The target is an ABC transporter substrate-binding protein from Escherichia coli.

Target sequence: HNRSGEVALEKIVTANPAVIIAMNKRDADAILSSPQWASVDAVIHHRVYVNPKGMFWWCRETSEEALQFLWLAKTLYPARFADVDIRKETREFYRQFFGLTLSDAQMSDVLNPPR

Starting minibinder: SEREEIERARRAWIWKYDKLNRYLQGDPDKAEALEALRLVREAFERVRTLEEVRRARRLFRAAFRELIRDKPVYPYPFNPGNGDDFVILFGPRR

Folding the sequences together gives this model.
């Protein structure tokens, strides 16, 4: 069931977030191009990110959610996590826990979902 | 197999706690949440069923929400009825 986004949008714009994490690429692009969002700090500084989806969809109850929390922590606290190389961590995570060796293209799709 | 999924979850979530603690320890504003996460780490060491894994994950999520409480989080405006998927929005005070 859809809750109205119009009230939520005005509240969000008023809060003036420094970072926005969108569910998919379409929504991130809509936020970045919308006049309603243009004055928001995150939009001005291009800190609008797509929530990583993982190889098996992070919304499942799987171990991939553990990687999602590392990505999120670095996104929220970049200075504290400055030494974390998220691409290296992603590659090692899938190799270590799933036995999968991701290509560079697969890692990019995980971390920057094209959809 | 179910046993492999449980073992993978145990290892991955303990790995996650170790990473978060390594980079956030020493921050007095996060000490209580990090202690809660440590207790969840201990719970992951003892999981024996997928249901116990799911419960430990929910506890991790709650403690992580407290860990990041300095970041205001708002409902996702384009997410009609999904409930658990969020746009995470952080105000000027971070």
């Amino acid at each position: 069931h859809n809750r109205s986004g119009e009230v939520a949008l005005e509240k969000i714009v008023t809060a003036n977030p420094a970072v926005i994490i969108a569910m998919n690429k379409r929504d991130a692009d809509a936020i970045l191009s919308s006049p309603q969002w243009a004055s928001v700090d995150a939009v001005i500084h291009h800190r609008v990110y797509v929530n990583p989806k993982g190889m098996f969809w992070w919304c499942r109850e799987t171990s991939e959610e553990a990687l999602q929390f590392l990505w999120l922590a670095k996104t929220l606290y970049p200075a504290r996590f400055a030494d974390v190389d998220i691409r290296k961590e992603t590659r090692e995570f899938y190799r270590q826990f799933f036995g999968l060796t991701l290509s560079d293209a697969q890692m990019s799709d995980v971390l920057n979902p094209p959809r | 197999s179910e046993r492999e999924e449980i073992e993978r979850a145990r290892r991955a979530w303990i790995w996650k706690y170790d990473k978060l603690n390594r980079y956030l320890q020493g921050d007095p504003d996060k000490a209580e949440a990090l202690e809660a996460l440590r207790l969840v780490r201990e719970a992951f060491e003892r999981v024996r069923t997928l249901e116990e894994v799911r419960r430990a994950r929910r506890l991790f999520r709650a403690a992580f929400r407290e860990l990041i409480r300095d970041k205001p989080v708002y409902p996702y405006p384009f997410n009609p009825g999904n409930g658990d998927d969020f746009v995470i929005l952080f105000g000027p005070r971070r």

All structures and binding changes here are computed predictions, not measurements.

## Round 1: W13F, K71F, F78L

The binder's Trp13 lay against target Glu65, Ala66 and Phe69, Lys71 against target Leu76 and Tyr77, and Phe78 against target Asp27, Ile31 and Trp37. The variant was predicted to bind more tightly than the starting design and became the baseline.

Phe13 made no steady contact, Leu78 kept only Asp27, and Phe71 retained both partners. A ring may suit that greasy patch better than lysine, though no edit was tested alone.

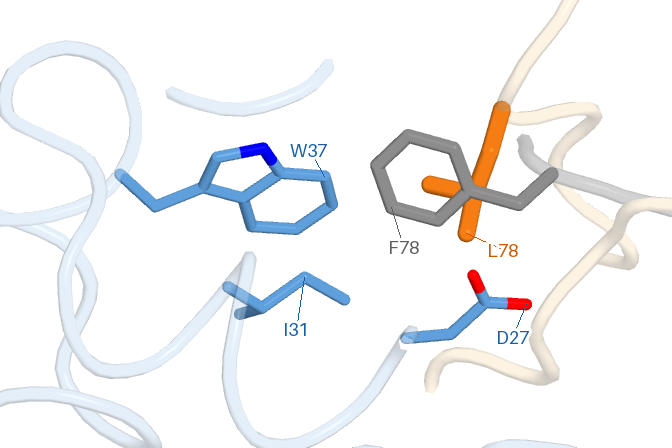
F78L near target Asp27, Ile31 and Trp37, with the old side chain gray, the new one orange and target residues blue. Only one of the repeated predictions is pictured each time, with dashes for its possible hydrogen bonds; some don't hold up in repeat predictions, and the text doesn't count them.

## Round 2: Y23Q, D85V

The binder's Tyr23 rested on target Phe81 and Val84, while Asp85 sat near the like-charged target Asp27. The edits made predicted binding neither tighter nor looser, so the baseline stayed.

Gln23 kept both packing partners, suggesting that a ring was optional there. Val85 removed the repulsion without evident benefit.

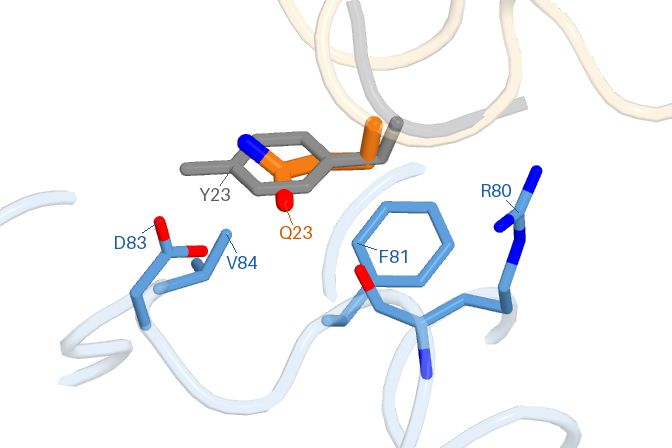
Y23Q beside target Arg80, Phe81, Asp83 and Val84.

## Round 3: K30Y, F60Y, Y76K

The binder's Lys30 hydrogen-bonded to target Tyr77, and Phe60 touched target Phe69. Its Tyr76 nestled against target Ala8, Ile12 and Trp37, hydrogen-bonding to Ala8's backbone. Relative to the baseline, this variant was predicted to bind worse, and it was dropped.

Both new tyrosines only grazed the target, and Lys76 found no steady partner. Losing an aromatic anchor and hydrogen bonds could explain the decline.

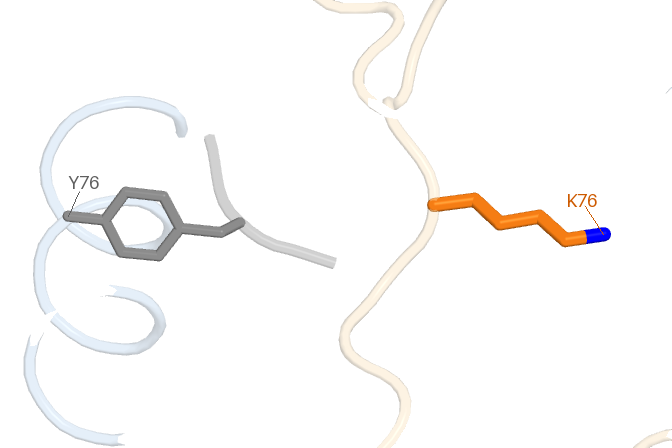
Y76K, with the old binder overlaid on the new pose and no target residue near enough to draw.

## Round 4: V73W, P92H

The binder's Val73 had no stable contact, and Pro92 brushed target Ala15 through Ala18. Predicted binding was judged equivalent, leaving the baseline unchanged.

Trp73 skimmed target Trp58, while His92 hydrogen-bonded to target Asp41 and the Asn16 backbone. Such bonds may gain little at an edge where water competes.

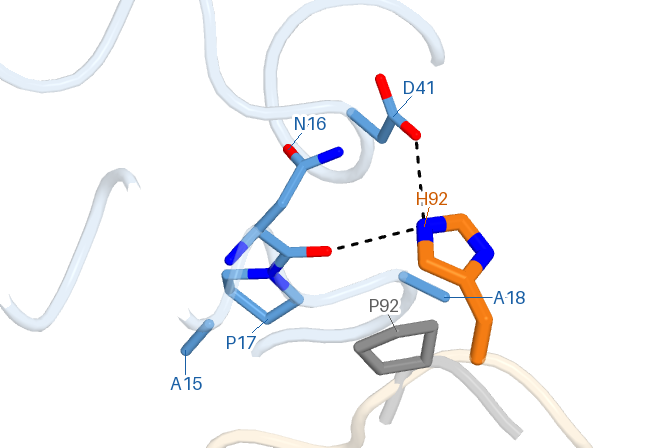
P92H near target Asn16, Ala18 and Asp41.

## Round 5: R8D, A12T, P92I

The binder's Arg8 touched target Ser63 and Phe98 and hydrogen-bonded to Phe97's backbone. Its Ala12 sat against target Phe93 and Phe97, and Pro92 brushed the target's Asn16 loop. The variant was predicted to bind far less tightly and was discarded.

Asp8 barely reached Ser63, Thr12 traded Phe93 for Ser63, and Ile92 met target Ala15 and Pro17. The aromatic patch may have disfavored a nearby negative charge or a bulkier, polar replacement for alanine.

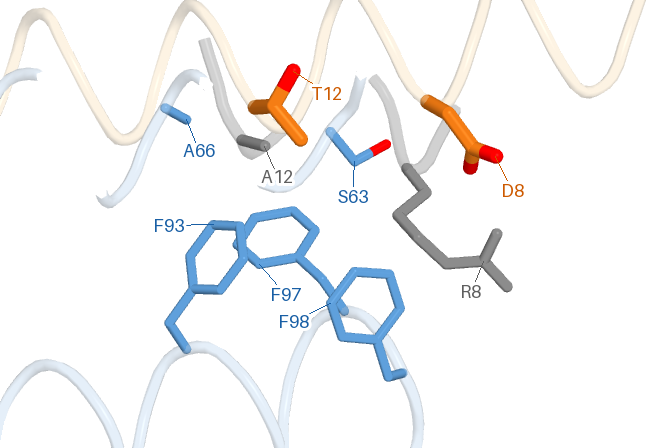
A12T and R8D near target Ser63, Phe93, Phe97 and Phe98.

## Round 6: D70A, D85V, I88V

The binder's Asp70 hydrogen-bonded to target Tyr77, and Asp85 neighbored target Asp27. Its Ile88 paired backbones with target Ile21 and touched target Phe56. These edits were expected to make a much looser binder and were not kept.

The binder could no longer be placed reliably. Since D85V was tolerated in round 2, suspicion fell on removing Asp70's hydrogen bond or trimming Ile88.

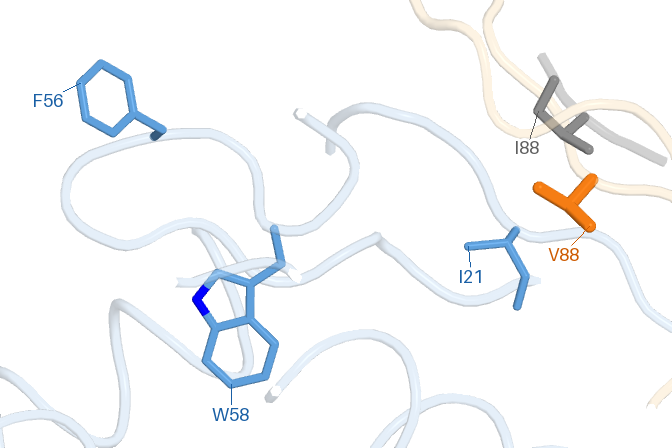
I88V near target Ile21, Phe56 and Trp58.

## Round 7: W15H, F71H

The binder's Trp15 spanned target Ala66, Leu70, Phe93 and Phe97, while Phe71 covered target Leu76 and Tyr77. The pair was predicted to weaken binding, and the baseline stood.

His71 kept its partners and added a hydrogen bond to Tyr77, but His15 reached only Phe97. A small polar ring probably could not cover tryptophan's broad hydrophobic footprint.

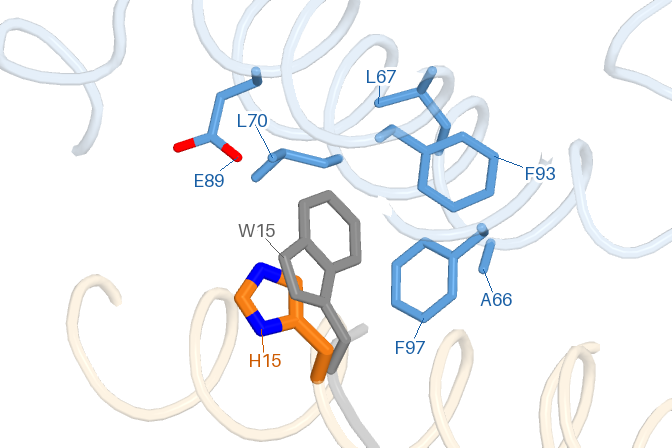
W15H facing target Ala66, Leu70, Phe93 and Phe97.

## Round 8: K19L, Y76E

The binder's Lys19 formed a salt bridge with target Glu89, and Tyr76 lay against target Ala8, Ile12 and Trp37. Modelled binding was judged far worse, so neither edit survived.

The pose shifted. Leu19 touched target Leu67, Leu70 and Glu89 without the charge pairing, and Glu76 had no steady contact. As in round 3, a charged residue seemed a poor substitute for Tyr76, though the lost bridge may also have mattered.

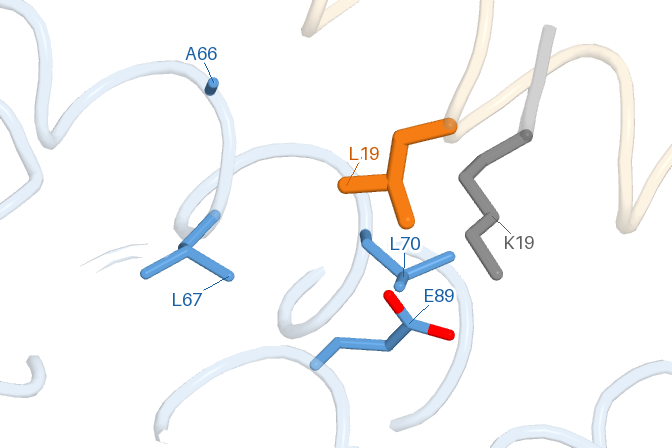
K19L near target Leu67, Leu70 and Glu89.

## Round 9: R8T, L67Y

The binder's Arg8 engaged target Ser63, Phe97 and Phe98, while Leu67 grazed target Tyr77. The variant was expected to bind about as tightly as the baseline, which was retained.

Thr8 lost those contacts, while Tyr67 settled against target Tyr77 and Phe81. Either the changes cancelled or Arg8 was dispensable, so its loss alone may not explain round 5.

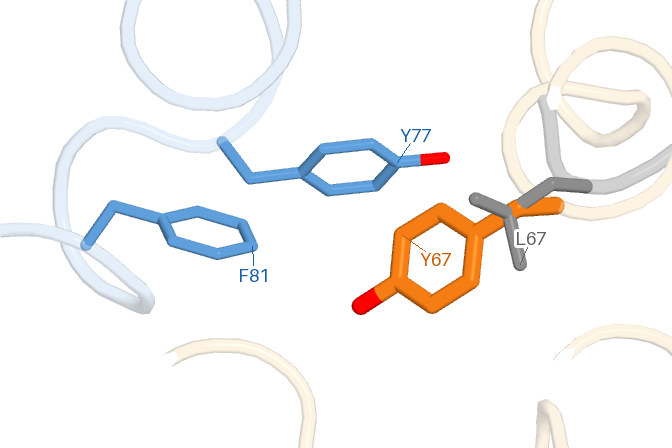
L67Y beside target Tyr77 and Phe81.

## Round 10: I68R, F71L, F86Q

The binder's Ile68 and Phe71 both touched target Leu76 and Tyr77, and Phe86 touched target Met23. The edits left computed affinity about the same and were set aside.

Arg68 kept Tyr77, Leu71 kept Leu76, and Gln86 barely met Met23. Between them, positions 68 and 71 still covered their patch, which perhaps sufficed.

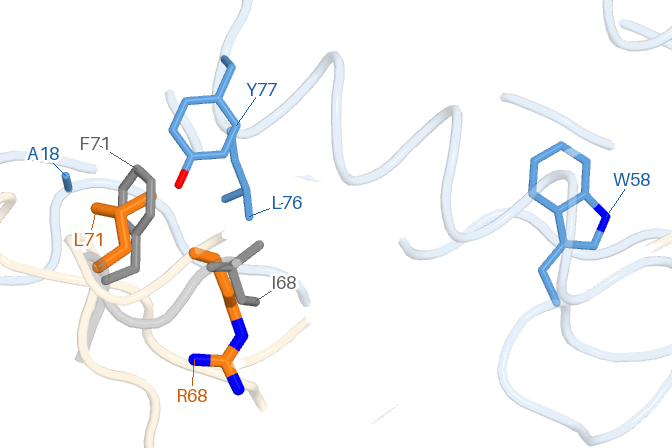
I68R and F71L near target Leu76 and Tyr77.

## Round 11: R57N, F60Y, F90H

The binder's Arg57 formed a salt bridge with target Glu65, and Phe60 touched target Phe69. Its Phe90 paired backbones with target Ala18 and Val19 and packed against Val19, Ile21, Leu72 and Leu76. Relative to the baseline, this variant was predicted to bind far worse, and it was abandoned.

The binder shifted. Tyr60 still met Phe69, but Asn57 lost the bridge and His90 kept only its packing against Val19. Putting a polar ring in that hydrophobic pocket plausibly undid the strand pairing.

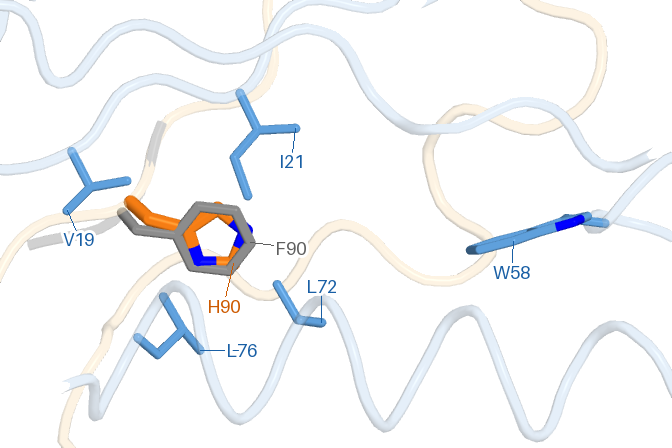
F90H near target Val19, Ile21, Leu72 and Leu76.

## Round 12: K16R, R61Q, R93E

The binder's Lys16 touched target Ala66 and Phe69, Arg61 made salt bridges with target Glu61 and Glu65, and Arg93 leaned on target Tyr77. Computed binding was judged worse, and the baseline held.

Arg16 kept its partners, but Gln61 made only glancing contacts and Glu93 no steady ones. Removing a positive charge opposite the target's glutamates was a plausible cost.

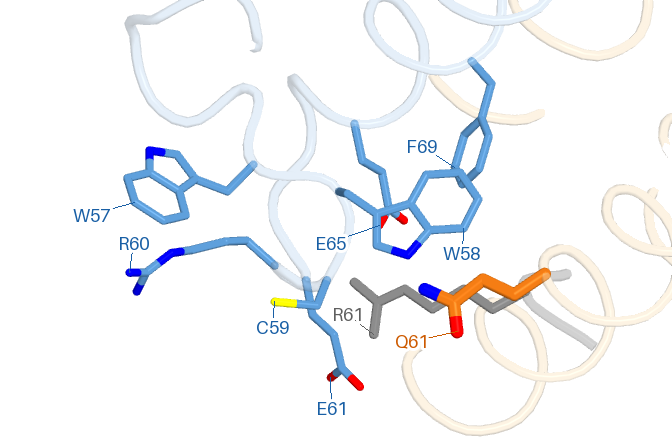
R61Q near target Arg60, Glu61, Glu65 and Phe69.

## Round 13: L24Q, D27Q

The binder's Leu24 lay against target Arg80 and Phe81, and its Asp27 just reached Arg80. The variant was predicted to bind much less tightly and was rejected.

Neither glutamine held a contact, and binder Lys30 lost its hold on target Tyr77. This corner apparently needed the hydrophobic leucine, the negative charge, or both.

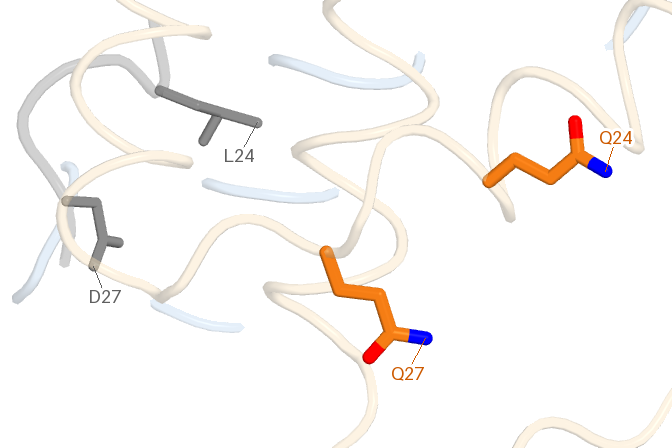
L24Q and D27Q, with the old binder overlaid on the new pose and no target residue near enough to draw.

## Round 14: R11L, L20K, L78R

The binder's Arg11 touched target Phe97, Leu20 target Phe81, and Leu78 target Asp27. The edits greatly loosened modelled binding and were not adopted.

No dependable pose emerged, so contacts could not identify the cause. Burying lysine's charge beside Phe81 was one plausible penalty.

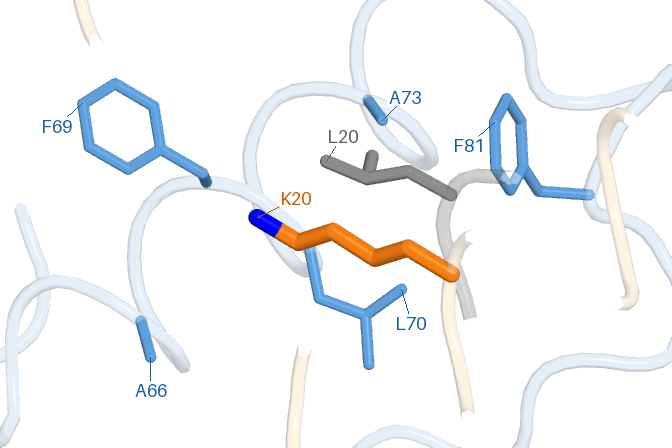
L20K near target Phe69, Leu70, Ala73 and Phe81.

## Round 15: R57K, R93K

The binder's Arg57 touched target Glu61 and formed a salt bridge with Glu65, while Arg93 rested on target Tyr77. The variant was expected to bind about the same, so the baseline remained.

Lys57 lost the bridge but kept Glu61, and Lys93 kept Tyr77. Retaining positive charge may have mattered more than exact geometry.

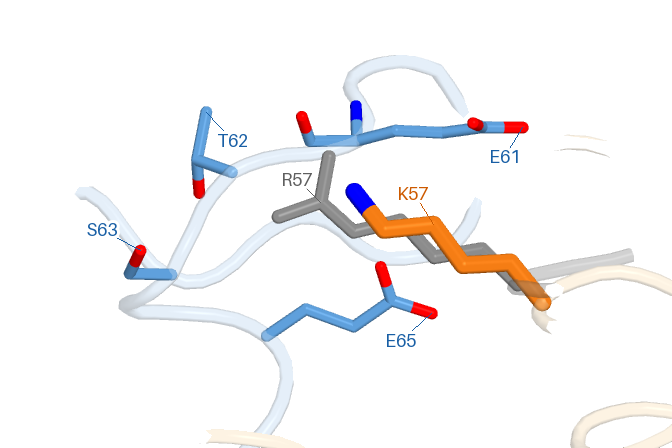
R57K near target Glu61 and Glu65.

## Round 16: K16A, Y23R

The binder's Lys16 touched target Ala66 and Phe69. Its Tyr23 rested on target Phe81 and Val84, with a backbone hydrogen bond to target Arg80. Predicted binding was judged better, and this variant became the baseline.

Arg23 kept those contacts, packed against Arg80 and added a salt bridge to target Asp83, which Gln23 had not made. Ala16 touched only Ala66, while binder Phe13 now met target Glu65, Ala66 and Phe69. The bridge, the smaller side chain, or both may have helped.

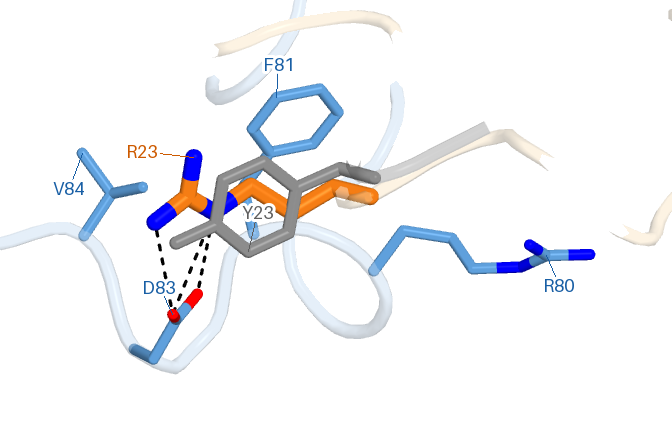
Y23R beside target Arg80, Phe81, Asp83 and Val84.

## What the predictions favor

The best design carried W13F, K16A, Y23R, K71F and F78L. It was predicted to bind far better than the start, with a confidently modelled interface.

Final sequence: SEREEIERARRAFIWAYDKLNRRLQGDPDKAEALEALRLVREAFERVRTLEEVRRARRLFRAAFRELIRDFPVYPYPLNPGNGDDFVILFGPRR

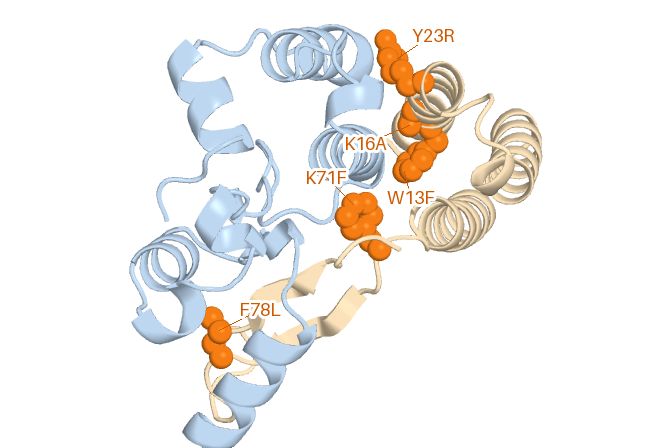
The final complex, with the target pale blue, the binder pale orange and changed side chains as orange spheres.

Since edits came in groups, the lessons for individual positions are inferences. Along the binder's first helix, the predictions favor small residues at 12 and 16, a large aromatic at 15, and leucines at 20 and 24 against target Phe81. Farther along, they favor Tyr76 against target Ile12 and Trp37, with Ile88 and Phe90 pairing with the target's strand and packing beside it.

Around those anchors, they favor complementary polar groups: binder Lys19 facing target Glu89, Arg23 facing target Asp83, Asp27 facing target Arg80, positive residues at 57 and 61 facing target Glu65, and Lys30 and Asp70 hydrogen-bonding to target Tyr77. They disfavor polar or charged replacements for the hydrophobic anchors, and suggest little gain from extra contacts at the edge.